# Fitting a nanobody to a DUF4352 protein from Geodermatophilus

The surface this nanobody covers is a patchwork of loops, short helices and bits of strand, with aromatic and methionine side chains set among acidic ones. It belongs to our target, a DUF4352 domain-containing protein from Geodermatophilus. Every structure and binding effect described here is predicted by computation, not measured.

Target sequence: MGDYQVSVDAVQLDGNAAVAAANEFNEAPTGQHVIAQLTVTYTGAEEGTPGWDLSAVFHGTDARQYSDADCMTALADDAMEAPTLNPGGSDTFQFCMDVPPSAIPGGQLSVEPTMSFEDERVYYAVQ

Starting nanobody: QVKLQESGGGLVQPGGSLRLSCASSVPVYTFYVSGWYRQAPGKQRELVAGIIYNGRTDYADSVKGRFTISRDDAKNTVFLQMNSLTTEDTAVYYCNALVKVNGKKVEYWGQGTQVTVSS

Co-folded model of the target and the binder:
Amino acid sequence: MGDYQVSVDAVQLDGNAAVAAANEFNEAPTGQHVIAQLTVTYTGAEEGTPGWDLSAVFHGTDARQYSDADCMTALADDAMEAPTLNPGGSDTFQFCMDVPPSAIPGGQLSVEPTMSFEDERVYYAVQ
Amino acid sequence: QVKLQESGGGLVQPGGSLRLSCASSVPVYTFYVSGWYRQAPGKQRELVAGIIYNGRTDYADSVKGRFTISRDDAKNTVFLQMNSLTTEDTAVYYCNALVKVNGKKVEYWGQGTQVTVSS
């Protein structure tokens, strides 16, 4: 997956309460927050900023894609606050997606490099 | 609100050169990632060149050695120098940027500029 090994540790399909608790200034979602927790290891040669270098997408059963870039919240372990990693460094952080509740059952999560010159999208099971 | 505006497209013969400009309404040094995408008729939009905040650049294999992306903080502009153009480079070229807004990454797109390579 680009310069990363990626493990999806958990997917919370009903994350609204957790997002509201994480920061008092978080706004309610247009739909429902889906929170993916990732553990990543940087495998590149120089340095990595995994919250920027990776993107998460929820693929709804409505045939639409819901990107982490469209979710305007501050999470408890927010991907945008993940540290810069040296080669071999690891970190755990969260992405959110704002998905219509009706599109969530049967949907899929994918992770891909943000700067992707080839299709490197990897799909992960959701509960 | 960030606004991106491309310019410099046009008609050019094979082997020719063009320089695309992406003017930004905010300082380009605030961009985490900026880049150039292109979309030919009937094809998916593809990334051709990117530059990140620390100045590192990368390119699609099809343009390596011919295209150069650069960022000019004084002019608030991201450039794409395109040399040795071929008909396969014909497309609408879009400027793109990722910026941190309120703790989240936000993606901005320009409206596009047409590049046509034809003899």

Numbering runs sequentially along each chain, without an antibody scheme. Residues belong to the nanobody unless marked as the target's.

In the starting model, the binding loops CDR1 and CDR3 meet at target W52, and CDR3 extends to target D68, M72 and T73. CDR2 and the framework cover target M115 and F117, with CDR2 also reaching target E46 and E47. Each candidate is made from, and compared with, the best design so far: the incumbent.

## 1. Y53→M and L98→P

Q: What do Y53→M in CDR2 and L98→P in CDR3 do?

A: The candidate is predicted to bind far worse and is dropped. In the incumbent, Y53 hydrogen-bonds to target E47 and L98 rests against target W52. The candidate has no reliable pose to inspect, but methionine lacks tyrosine's hydroxyl, and proline may distort CDR3.

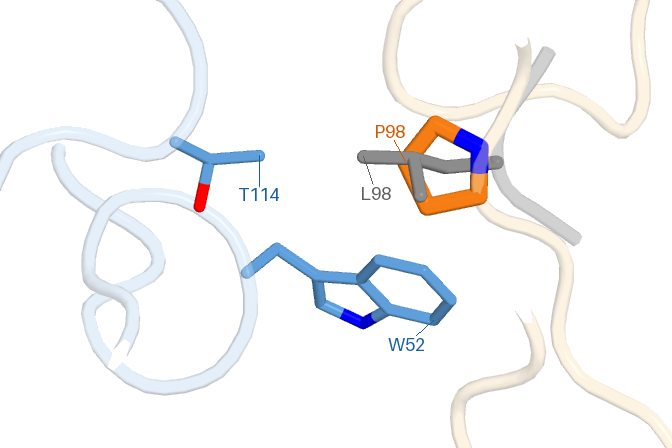
L98→P beside target W52 and T114, with the old side chain gray, the new one orange and target residues blue. Dashes in these pictures mark polar contacts in a single prediction; only those that persist from model to model count as bonds in the text.

## 2. Y32→T and D58→I

Q: How does Y32→T in CDR1 fare with D58→I in CDR2?

A: The predicted effect is strongly negative, so the starting design stays. Y32 hydrogen-bonds to target T49 and D53 and touches target W52, while D58 lies against target F117. Threonine may be too short to stand in for tyrosine, though the new contacts cannot be modelled confidently.

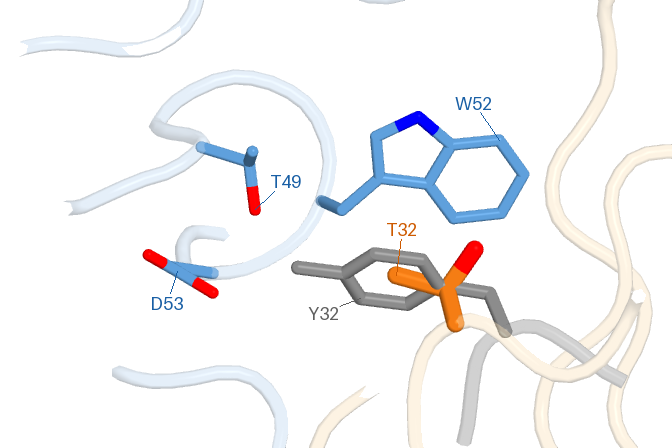
Y32→T near target T49, W52 and D53.

## 3. K100→A and V106→A

Q: What happens when K100→A and V106→A trim two CDR3 side chains?

A: This candidate is predicted to bind better and becomes the incumbent. A100 keeps the lysine's contact with target W52, suggesting that a long, charged side chain is unnecessary there. A106 gives up valine's packing against target M72 and only grazes target A69. The contacts alone do not explain the gain.

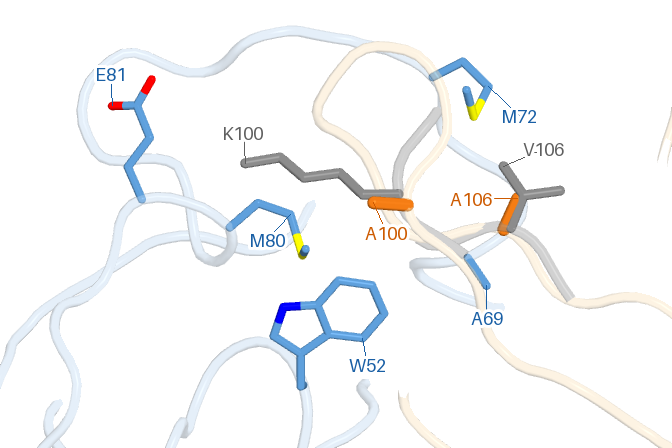
K100→A and V106→A with target W52, A69, M72 and M80.

## 4. Y59→L and K104→R

Q: What follows from Y59→L in CDR2 and K104→R in CDR3?

A: Predicted binding is far worse, and neither mutation is kept. Y59 only brushes target F117, whereas K104 lies against target M72 and T73, hydrogen-bonds to the latter's backbone and forms a salt bridge with target D78. Arginine preserves the charge but changes its geometry. Without a dependable pose, either mutation could be responsible.

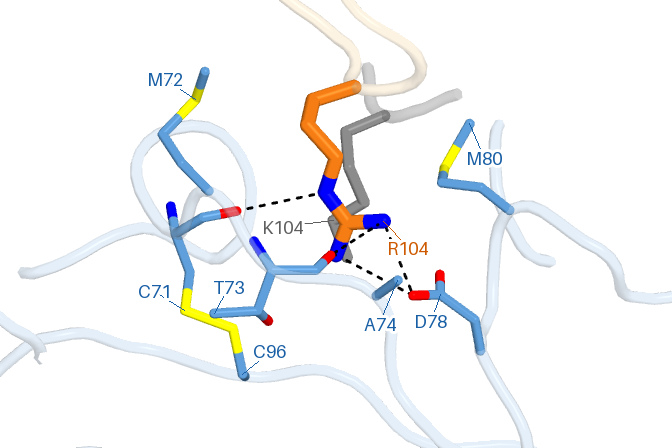
K104→R among target M72, T73 and D78.

## 5. Y32→K and K104→L

Q: What if Y32→K adds a charge to CDR1 while K104→L removes one from CDR3?

A: The pair has a large negative predicted effect and is discarded. Lysine cannot reproduce the ring that Y32 sets against target W52, and leucine cannot form K104's salt bridge with target D78. These are only possible causes, since the candidate's placement is uncertain.

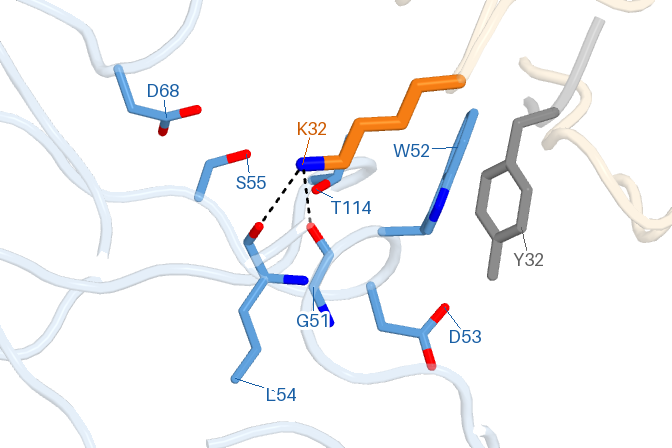
Y32→K near target W52, D53 and D68.

## 6. D58→Y and L98→T

Q: Where do D58→Y in CDR2 and L98→T in CDR3 lead?

A: To much worse predicted binding, leaving the incumbent in place. No trustworthy complex emerges. Tyrosine may crowd the spot where D58 meets target F117, and the smaller, more polar threonine may cover target W52 less well than L98.

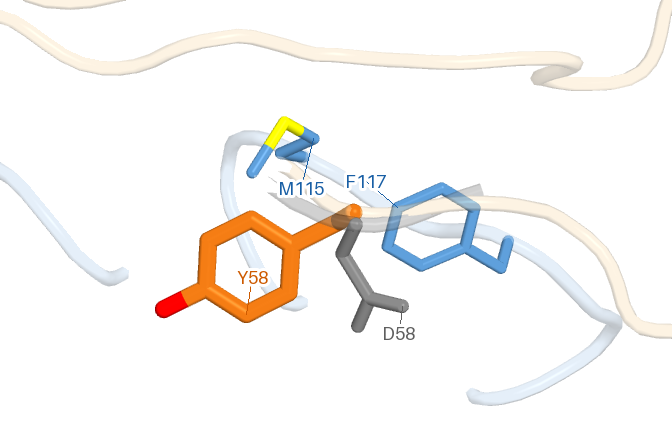
D58→Y beside target M115 and F117.

## 7. Y59→L and V101→M

Q: How does Y59→L do when paired with V101→M in CDR3?

A: The candidate is predicted to bind far worse and is set aside. Y59 and V101 make only glancing contact with target F117 and M72, respectively, so the contacts do not explain why a convincing pose is lost. Y59→L is shared with candidate 4, hinting that the tyrosine supports the nanobody's own structure.

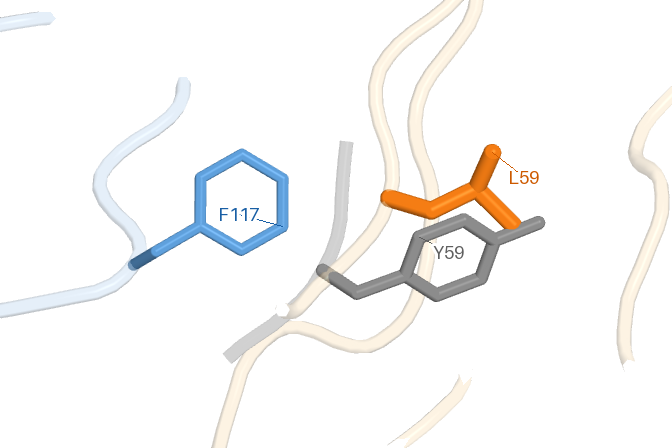
Y59→L next to target F117.

## 8. V99→L and K104→I

Q: What comes of V99→L and K104→I, both in CDR3?

A: The predicted effect is positive, and both mutations carry forward. I104 still sits against target M72 and T73, without lysine's backbone hydrogen bond or its salt bridge to target D78. L99, like valine, hardly reaches target W52.

Elsewhere, A106 gains contact with target M72, but Y53 loses its bond to target E47, K105 leaves target W52, and E107 approaches the like-charged target D70. Packing appears sufficient at 104, though neither mutation can take sole credit.

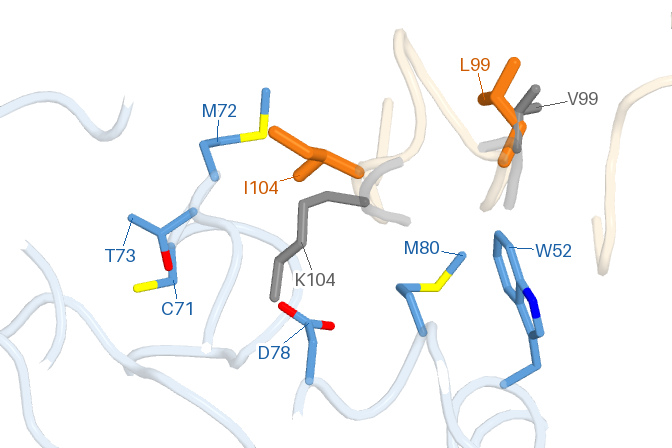
K104→I and V99→L with target W52, M72, T73 and D78.

## 9. D58→R and E107→F

Q: What is the effect of replacing two acids, through D58→R in CDR2 and E107→F in CDR3?

A: It is predicted to be strongly negative, and the incumbent stands. Removing E107 might ease repulsion from target D70, but both replacements add bulk, and arginine may not fit where D58 meets target F117. The modelled complex is too uncertain to tell.

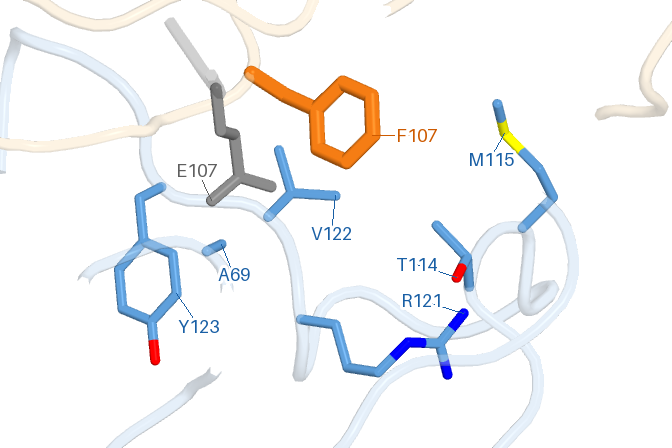
E107→F with target A69, T114, M115 and R121.

## 10. D58→W and Y59→H

Q: How do the neighbouring CDR2 mutations D58→W and Y59→H fare?

A: With them, the nanobody is predicted to bind much worse, so both are dropped. The original residues face target F117, D58 closely and Y59 marginally. Tryptophan can stack with phenylalanine, but no credible pose appears here, perhaps for lack of room or because Y59 is gone.

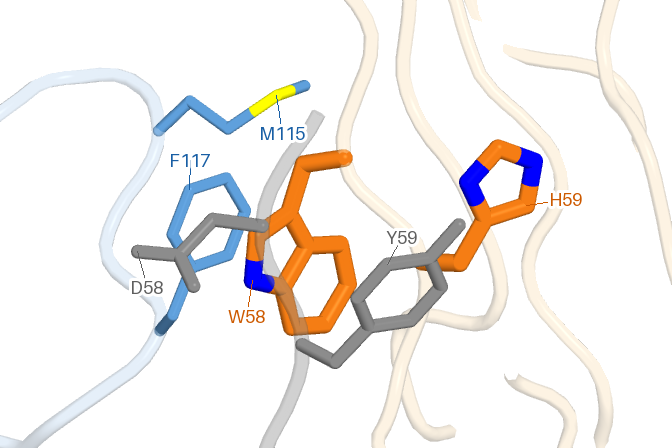
D58→W and Y59→H beside target M115 and F117.

## 11. Y32→R and L99→N

Q: What about Y32→R in CDR1 with L99→N in CDR3?

A: Predicted binding is far worse, and nothing carries forward. Arginine could in principle pair with target D53, one of Y32's hydrogen-bond partners, but no reliable pose supports that. L99 scarcely meets target W52, so any harm from the polar asparagine may arise within the loop.

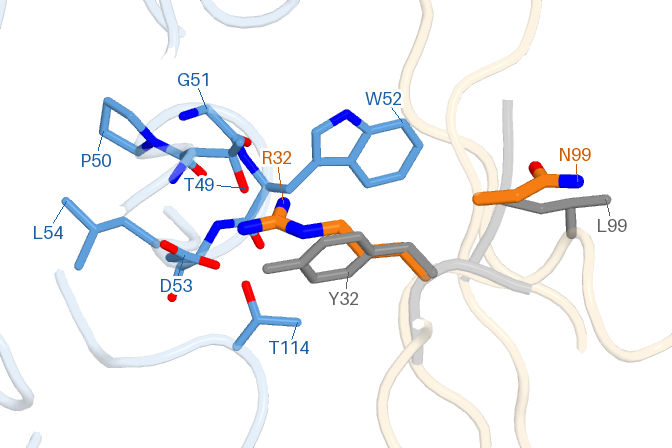
Y32→R and L99→N laid onto the earlier design's pose, near target T49, W52 and D53.

## 12. Y32→A and G50→T

Q: What happens when Y32→A shrinks a CDR1 residue and G50→T enlarges one in CDR2?

A: Predicted binding is about unchanged, and the incumbent stays. A32 still contacts target W52 but loses the hydrogen bonds to target T49 and D53. T50 presses against target M115 and F117, which glycine hardly reaches, and Y53 picks up a bond to target T49. Gains may offset losses; in this setting, Y32's hydrogen bonds look dispensable.

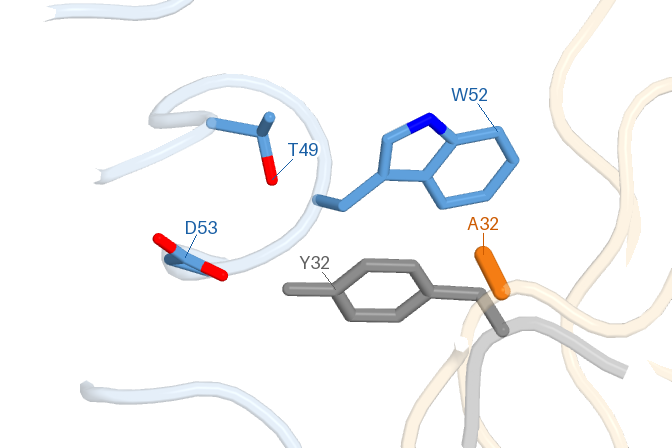
Y32→A with target T49, W52 and D53.

## 13. Y32→L and A100→W

Q: How does the design respond to Y32→L in CDR1 and A100→W in CDR3?

A: The predicted effect is large and negative, so the pair is rejected. Y32 and A100 both touch target W52 in the incumbent. A bulky tryptophan at 100 could overcrowd that shared site, though the candidate cannot be placed well enough to check.

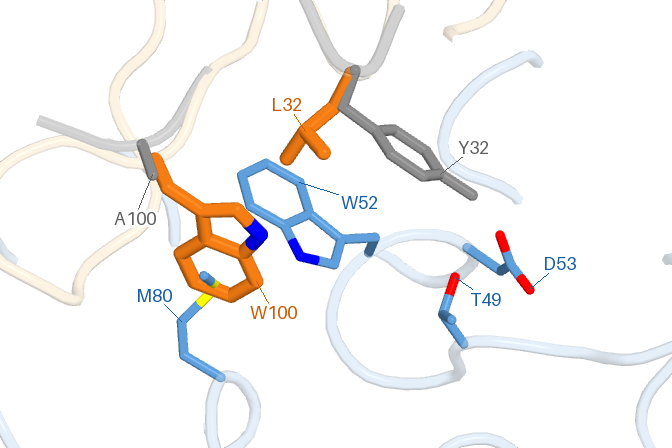
A100→W and Y32→L laid onto the earlier design's pose, with target T49, W52, D53 and M80.

## 14. L98→F and A100→S

Q: What do the CDR3 mutations L98→F and A100→S bring?

A: The candidate is predicted to bind better and takes over as incumbent. F98 keeps leucine's contact with target W52 and also reaches target A69 and T114, while S100 stays against target W52. The broader ring plausibly fills this area more completely.

Nearby, V33 gains target T114, K105 returns to target W52, and Y53 regains its bond to target E47. The improvement comes even as Y32 loses its hydrogen bonds and I52 eases away from target M115.

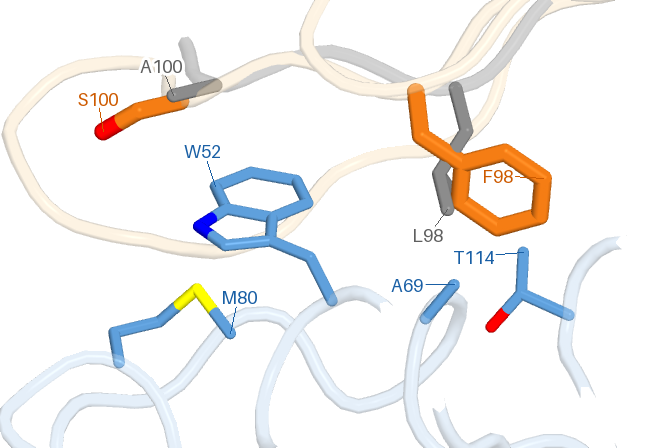
L98→F and A100→S among target W52, A69, M80 and T114.

## 15. F98→L and I104→K

Q: What if F98→L and I104→K restore two original CDR3 residues?

A: The nanobody is predicted to bind worse, so F98 and I104 remain. K104 recovers its salt bridge to target D78 and backbone bond to target T73, and Y32's hydrogen bonds return. L98, however, loses target A69 and T114. This suggests that the ring's packing is worth more than those polar contacts, although the two mutations are not separated.

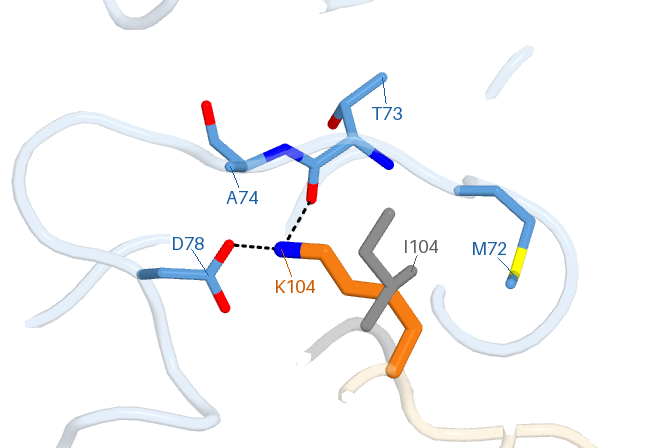
I104→K beside target M72, T73, A74 and D78.

## 16. I52→L and D58→G

Q: How do I52→L and D58→G play out in CDR2?

A: Their predicted effect is negative, and the incumbent holds. L52 makes fuller contact with target M115 than isoleucine does, but G58 only skims target F117, where aspartate sits firmly. Losing that side chain, or loosening the backbone with glycine, may outweigh the added contact.

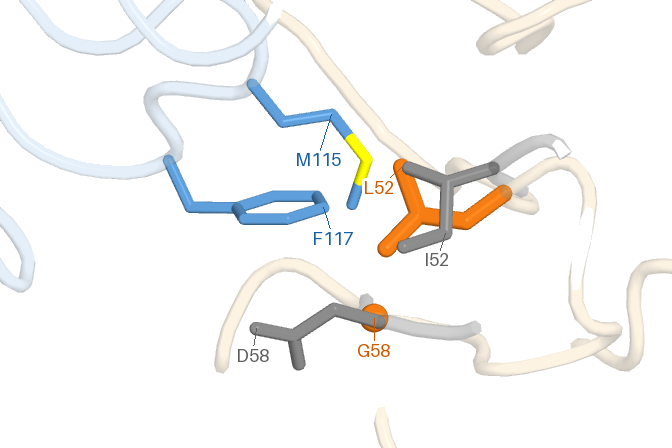
D58→G and I52→L near target M115 and F117.

## 17. Y32→D and L99→F

Q: What results from Y32→D in CDR1 and L99→F in CDR3?

A: This candidate is predicted to bind far worse and is not kept. Y32 leans on target W52, which L99 just brushes. Aspartate may be repelled by nearby target D53, or phenylalanine may disturb CDR3, but there is no secure pose to decide between them.

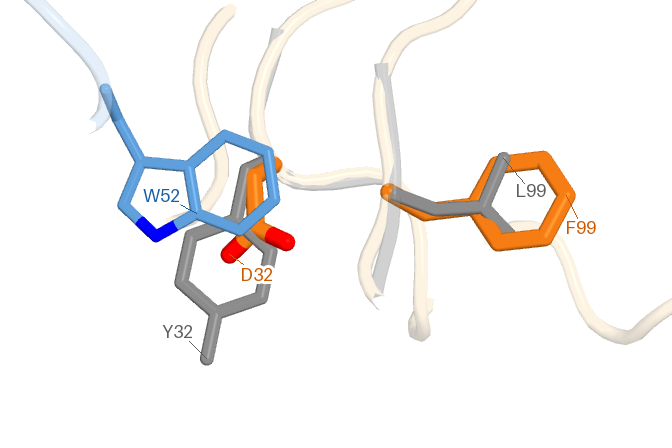
Y32→D and L99→F around target W52.

## 18. G50→V and I104→T

Q: Where do G50→V in CDR2 and I104→T in CDR3 leave the design?

A: The predicted effect is roughly neutral, so the incumbent is retained. T104 meets target M72 and T73 as isoleucine does, perhaps because both branch close to the backbone. V50 turns glycine's faint contact with target M115 and F117 into close packing, without a clear net benefit.

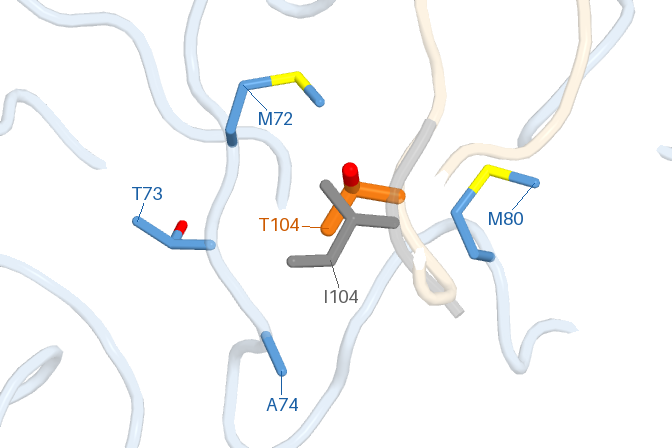
I104→T with target M72, T73, A74 and M80.

## The resulting design

Candidate 14 is the best overall: QVKLQESGGGLVQPGGSLRLSCASSVPVYTFYVSGWYRQAPGKQRELVAGIIYNGRTDYADSVKGRFTISRDDAKNTVFLQMNSLTTEDTAVYYCNAFLSVNGIKAEYWGQGTQVTVSS

It carries L98→F, V99→L, K100→S, K104→I and V106→A, all in CDR3. It is predicted to bind far better than the starting nanobody, with moderate confidence in the modelled interface.

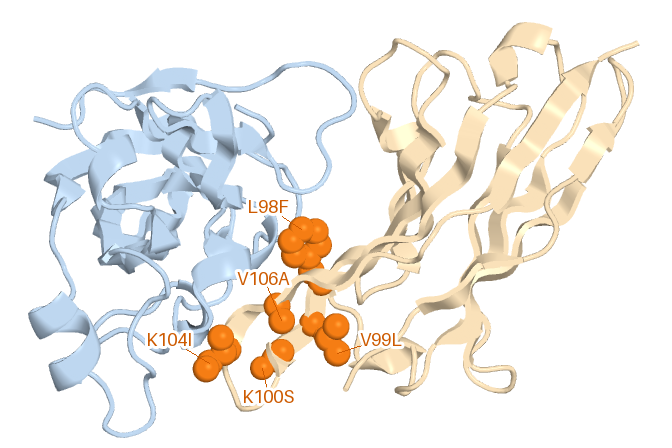
The whole final complex, with the target pale blue, the nanobody pale orange and side chains that differ from the start as orange spheres.

## What this target wants from a binder

The predictions favor close packing around target W52, with an aromatic F98 that also spans target A69 and T114, and a small alanine or serine at 100. Tyrosine remains the safest choice at 32, although alanine is tolerated alongside T50. Against target M72 and T73, isoleucine or threonine serves at 104 without a salt bridge.

Unchanged residues carry the rest of the modelled interface. Hydrophobic V33 and L47 cover the target's T114, M115 and F117 between them. Positively charged R56 and K105 pair with target E46 and D68, respectively, and Y53 hydrogen-bonds to target E47. K105 also bonds to the backbone of target G51 and L54.

Because mutations come in pairs, the warnings are tentative. The predictions favor keeping D58 and Y59 near target F117, and avoiding charged residues, threonine or leucine at 32, proline or threonine at 98, asparagine or phenylalanine at 99, and a bulky side chain at 100.